# A minibinder against the transcription elongation factor GreA

A proline, set between two alanines in a loop joining two strands, was the most distinctive residue of this site on GreA from an Anaerolineales bacterium. Nearby lay a hydrophobic patch and a cluster of glutamates. Every structure and outcome here is a computational prediction, untested by experiment.

Target sequence: MDKPSYVTEKGLADLKEKLTHLTEVKRPEVIEQMQNVKADGEWMDNTEFQLFEDELALIDGRIRELQLMLDNAQLIEPGNEANIVEIGETVVVRTEEGEIERYTIVGVAEADPSAGFISNESPLAQALLNHKIGEDVVVKAPAGELRFRIVAIT

Starting binder, 67 residues: SSEAERRRVFRALLRAIARVNVPLEPAAGPPSWAQRLDFLAREGENPELPEALRAALRAFVERERRQ

The two are predicted to dock like this:
Amino acid sequence: MDKPSYVTEKGLADLKEKLTHLTEVKRPEVIEQMQNVKADGEWMDNTEFQLFEDELALIDGRIRELQLMLDNAQLIEPGNEANIVEIGETVVVRTEEGEIERYTIVGVAEADPSAGFISNESPLAQALLNHKIGEDVVVKAPAGELRFRIVAIT
Amino acid sequence: SSEAERRRVFRALLRAIARVNVPLEPAAGPPSWAQRLDFLAREGENPELPEALRAALRAFVERERRQ
């Protein structure tokens, strides 16, 4: 994918922070856990070790994804350009936990939430639509509020 | 800690619900943990949600209520 990722300075910092956390904290932590399982002699058909291997693969995929976003990033100023979330765009957000998530806003017929394609009528898309890069947005639900920061639009 | 992990899982599940085209009404005030679990339990039976998500919701609620 060669499309640039439009980001603010704060959005770029958020992406770099997540990348650093994954590479310097989460990945070494999982590797240490895998080594501890082997050292305990519970190696045989060990489902715990396999779960850690799966987690490591997911972490590595996230690292590559973040590296690609950073490699293709183009800085923009918040509010100085028409950088409003619209249907058809992929929005990158930071969650309260510091996770980086991507959602492509599409029509109802094209929605596939498990693949990141959310309907423009979904509560998450409604909270994102018409907001700008850099804004904090809230989804209000009976079970409480979910907070996101819009980090990038691609 | 187990409380921080429980809240992280809860928010991940709520985000998954919010991705689906399902109406959500704001709470009148801060919901209790029991009220939050009641909401997830109801959504665990919501046919608009994918089965994998419904199963995850039911499993989380069952685990939380056993404690």

The binder's first helix ran from the target's Glu96, Glu97 and Glu101 across Leu146 to Leu124. The following loop and the second helix flanked the target's proline, Pro142. Each candidate was made from the best design so far, the baseline, and compared with it.

## 1. R11M/A27R

With R11M/A27R, the modelled interface deteriorated. In the first helix, Met11 still packed against the target's Glu97 and Leu146 but could not form Arg11's salt bridges to Glu96 and Glu97. Arg27 lay against Pro142 as alanine had, while neighboring Pro26 lost the target's Lys140. Lost charge pairing was a plausible cause, though neither mutation was tested alone.

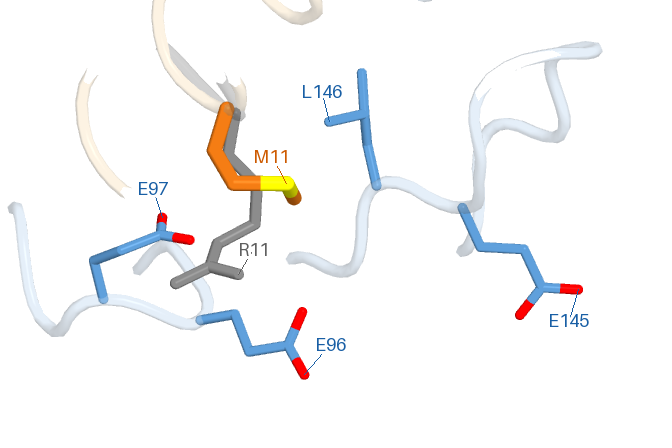
R11M near the target's Glu96, Glu97 and Leu146, with the old side chain gray, the new one orange and target residues blue. The close-ups each come from a single predicted structure, whose polar contacts are dashed; the text counts only contacts that most of the models share.

## 2. A18L

A18L left the modelled interface essentially unchanged. Near the end of the first helix, leucine preserved alanine's backbone hydrogen bond to the target's Leu124 and added packing against Pro123, Val139, Ala141 and Leu146. There was evidently room for a nonpolar side chain, but filling it brought no clear gain, and Ala18 stayed.

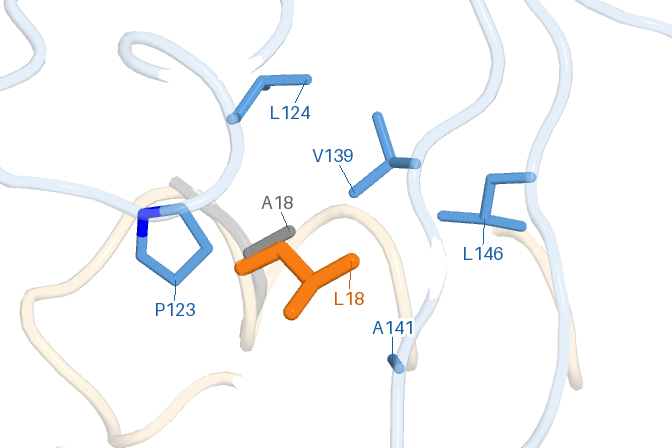
A18L among the target's Pro123, Leu124, Val139, Ala141 and Leu146.

## 3. V20P

The predicted effect of V20P was strongly negative. Val20 had rested on the target's Pro113 just past the first helix, and the variant could not be placed with confidence. Proline restricts the backbone and lacks an amide hydrogen, so it may have distorted the turn into the loop.

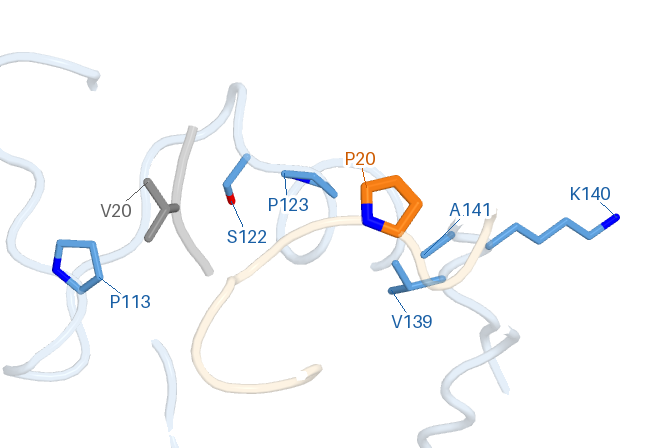
V20P laid onto the baseline's pose, near the target's Pro113, Ser122 and Pro123.

## 4. R15D

R15D made the modelled interface deteriorate sharply. From the first helix, Arg15 had packed against the target's Thr95, Leu146 and Phe148 and formed salt bridges with Glu97 and Glu101. No reliable pose emerged with aspartate, which was probably too short for that packing and repelled by the glutamates.

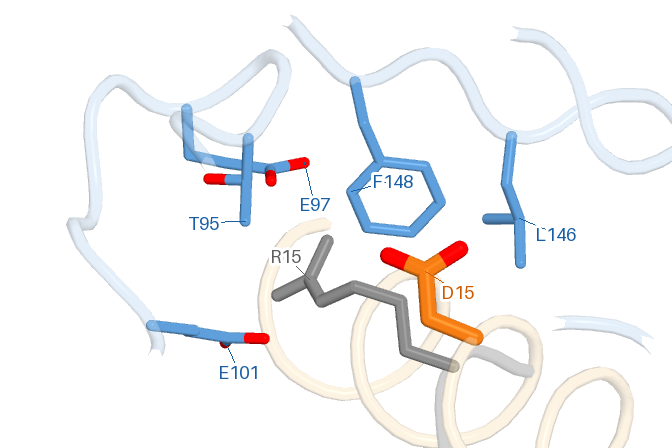
R15D laid onto the baseline's pose, facing the target's Thr95, Glu97, Glu101, Leu146 and Phe148.

## 5. L14F

With L14F, the modelled interface improved. Leu14, in the first helix, had touched the target's Ala143 and Leu146; phenylalanine kept these and also reached Ala141 and Gly144. Such small residues leave a shallow surface that a flat ring probably covered more fully. This candidate became the baseline.

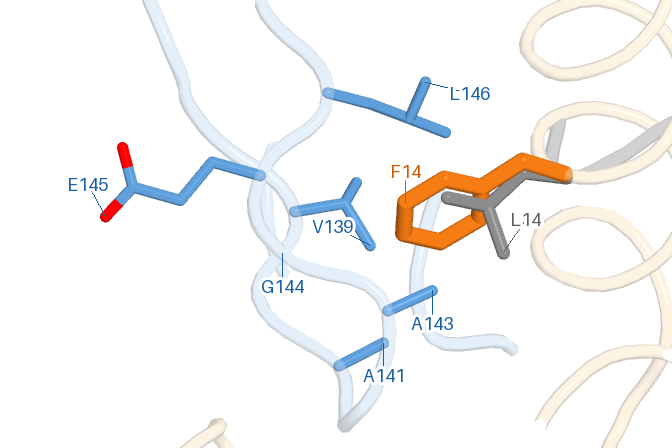
L14F beside the target's Ala141, Ala143, Gly144 and Leu146.

## 6. R42M

R42M had a negative predicted effect. Arg42, in the second helix, had only grazed the target's Pro142, and methionine made no lasting contact. So small a change in contacts hardly explained the result, though losing a positive charge near an acidic target may have contributed.

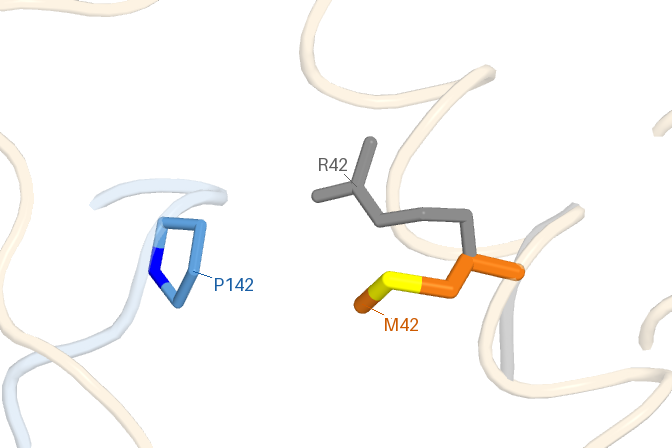
R42M near the target's Pro142.

## 7. R19Y

For R19Y, the predicted effect was strongly negative. At the end of the first helix, Arg19 had formed a salt bridge with the target's Glu101, hydrogen-bonded to Tyr103 and packed against Tyr103 and Ile118. Tyrosine left the pose uncertain, perhaps because its rigid ring could not fit where a flexible chain had threaded.

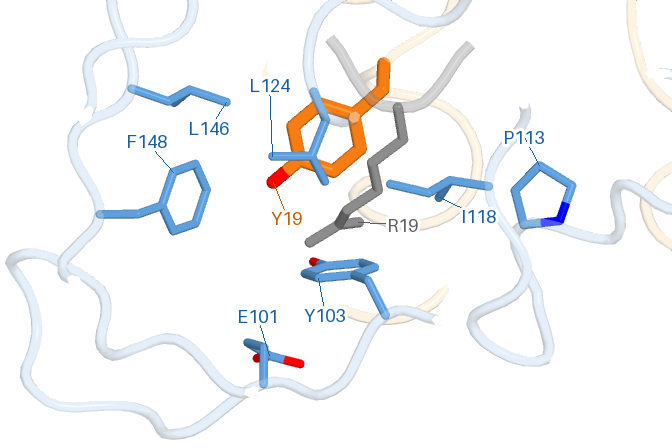
R19Y near the target's Glu101, Tyr103, Ile118 and Leu124.

## 8. F39L

The modelled interface deteriorated markedly with F39L. Phe39 had reached from the second helix onto the target's Pro142 and Ala143, and the leucine variant found no dependable pose. Aromatic rings pack well against proline, and the smaller side chain probably gave up that fit or weakened the binder's own core.

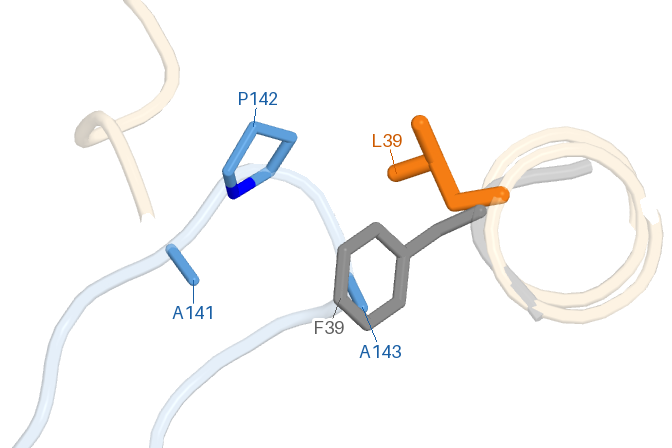
F39L beside the target's Ala141, Pro142 and Ala143.

## 9. R19S

R19S improved the modelled interface. Serine gave up arginine's contacts with the target's Glu101 and Tyr103 and merely brushed Pro113, Ile118, Ser122 and Leu124. The binder's Arg15 also lost its salt bridge to Glu101, but Asn21 gained hydrogen bonds to the target's Ser119 and the backbone of Ser122.

Taken with R19Y, this suggested a cramped position where a small residue let the binder settle better. Ser19 joined Phe14 in the baseline.

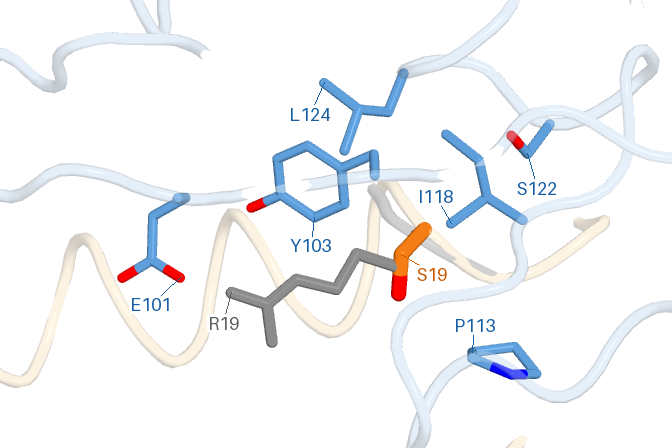
R19S near the target's Glu101, Tyr103, Pro113, Ile118, Ser122 and Leu124.

## 10. E25A

E25A had a large negative predicted effect. Glutamate and alanine alike, in the binder's loop, made only glancing contact with the target's Lys140, Ala141 and Pro142, while Asn21 lost its hydrogen bonds to Ser119 and Ser122. The direct contacts did not account for the drop; Glu25 may have helped shape the loop.

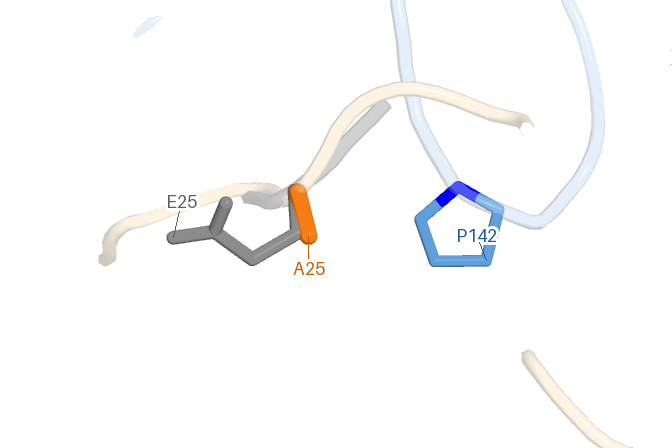
E25A near the target's Pro142.

## 11. R7M

The predicted effect of R7M was neutral. Early in the first helix, either side chain only skimmed the target's Glu97. The binder's Asn21 again lost its bonds to Ser119 and Ser122, suggesting that their loss alone had not caused the previous result. Arg7 was retained.

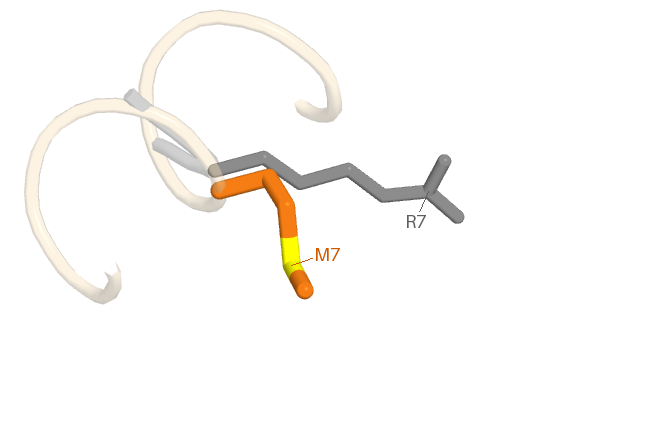
R7M, with no target residue close enough to be drawn.

## 12. R8S/F14W

Under R8S/F14W, the modelled interface deteriorated severely. In the baseline, Arg8 packed against the target's Glu97 and formed a salt bridge with Glu99, while Phe14 covered Ala141, Ala143, Gly144, Glu145 and Leu146. The variant had no trustworthy pose. Serine removed a charge and tryptophan may have been too large, but their effects could not be separated.

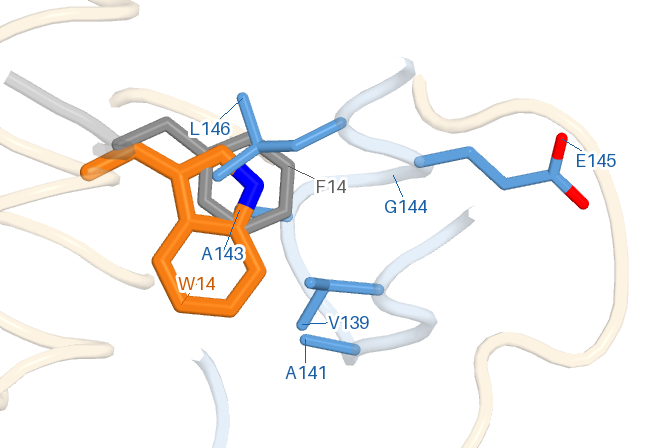
F14W beside the target's Ala141, Ala143, Gly144, Glu145 and Leu146.

## 13. R8K

R8K made no appreciable difference to the modelled interface. Lysine reproduced arginine's packing on the target's Glu97 and its salt bridge to Glu99, although the binder's Asn21 let go of Ser119. Either long, positive side chain seemed adequate here, and the baseline kept Arg8.

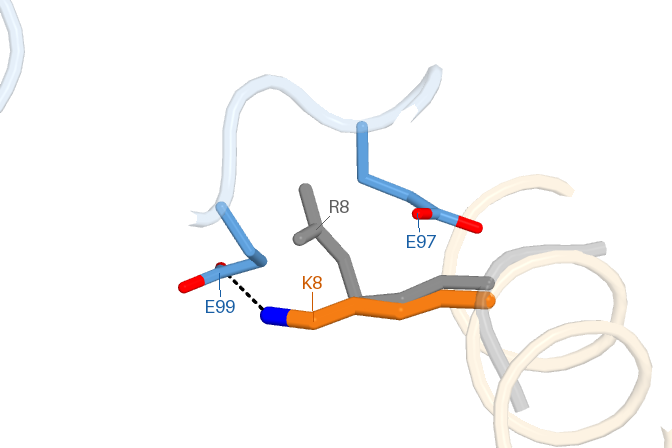
R8K facing the target's Glu97 and Glu99.

## 14. P31R

With P31R, the predicted effect was strongly negative. Pro31, in the binder's loop, had packed against the target's Ala143 and Gly144, whereas arginine touched only Ala143. Elsewhere, Arg11 lost its packing on Glu96, and Asn21 its bonds to Ser119 and Ser122. Proline probably supplied both a compact nonpolar surface and stiffness to the loop.

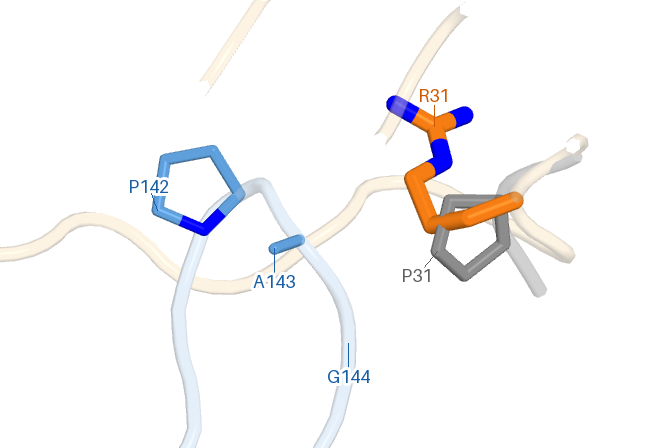
P31R beside the target's Pro142, Ala143 and Gly144.

## 15. V20Y/V22I

V20Y/V22I had a positive predicted effect. In this baseline, Val20 only skirted the target's Pro113, Ser122 and Pro123, whereas Tyr20 packed against Pro113. Further along the loop, Ile22 remained as marginal to Pro123 as valine had been, and Asn21 lost its bonds to Ser119 and Ser122. The aromatic ring against proline was an attractive explanation, but neither mutation was isolated. Both entered the baseline.

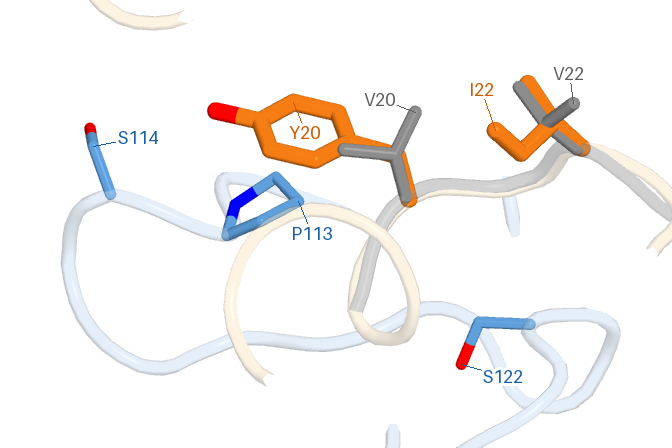
V20Y/V22I near the target's Pro113, Ser114 and Ser122.

## 16. E48R

After E48R, the modelled interface was much as before. Neither residue at this loop position made persistent contact with the target, which probably explained why reversing the charge mattered so little. The mutation was not adopted.

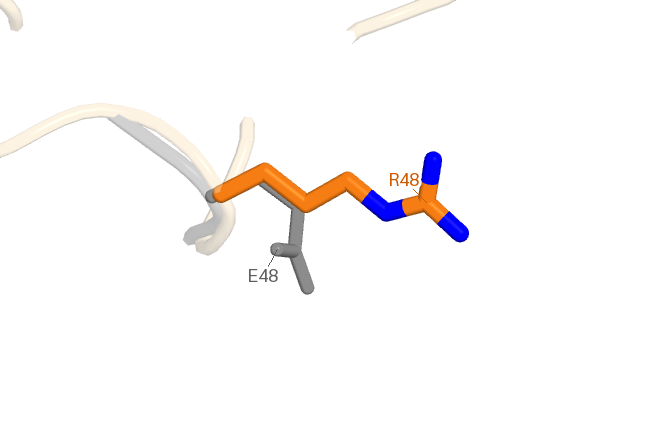
E48R, with no target residue close enough to be drawn.

## 17. A18K

A18K caused a steep deterioration of the modelled interface. Ala18 had hydrogen-bonded through its backbone to the target's Leu124, and the lysine variant yielded no convincing pose. Since leucine had been tolerated, the likely difficulty was burying a charge among the target's nonpolar Pro123, Val139 and Leu146.

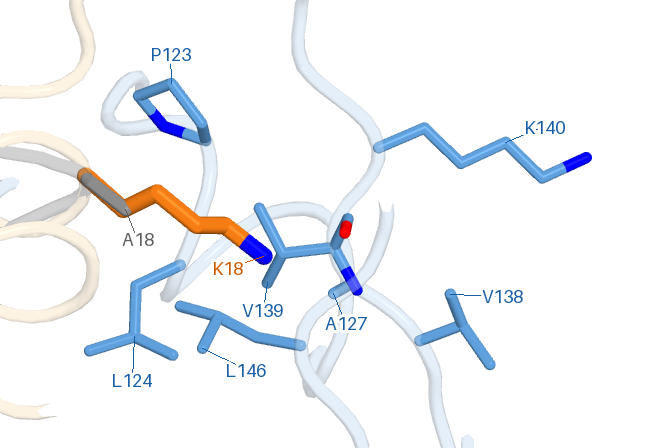
A18K laid onto the baseline's pose, among the target's Pro123, Leu124, Val139 and Leu146.

## The resulting design

The best design was candidate 15, carrying L14F/R19S/V20Y/V22I. Its modelled interface was confidently placed and greatly improved over the start.

Final sequence: SSEAERRRVFRALFRAIASYNIPLEPAAGPPSWAQRLDFLAREGENPELPEALRAALRAFVERERRQ

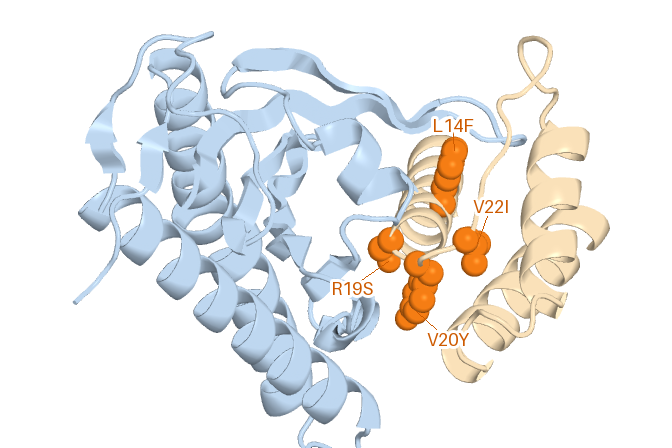
The final complex, with the target pale blue, the binder pale orange and side chains that differ from the start as orange spheres.

## What the target wanted from a binder

The predictions favored nonpolar cover around the target's Pro142 loop. The binder's Phe14 and Phe39 each did better than leucine, and Pro31 much better than arginine. Phe10, Leu24 and Arg36 also packed here, and Ala27 hydrogen-bonded to the backbone of Ala141, although these roles were not tested individually.

Opposite the target's Glu96, Glu97 and Glu99, the predictions favored long, positive side chains: arginine or lysine at binder position 8, arginine at 15 and probably arginine at 11. The last two also packed against the target's Leu146.

Where the first helix ended, binder position 18 suited alanine or leucine, with its backbone bonded to the target's Leu124, and position 19 did best with a small serine. Tyr20 against the target's Pro113 was favored in combination with Ile22. The binder's Glu25 and Arg42 were worth keeping despite their light contacts, whereas positions 7 and 48 tolerated the changes tried.

The predictions argued most strongly against a negative charge at binder position 15, lysine at 18, a bulky ring at 19, proline at 20, the R8S/F14W combination, and the tested replacements of Glu25, Pro31 and Phe39.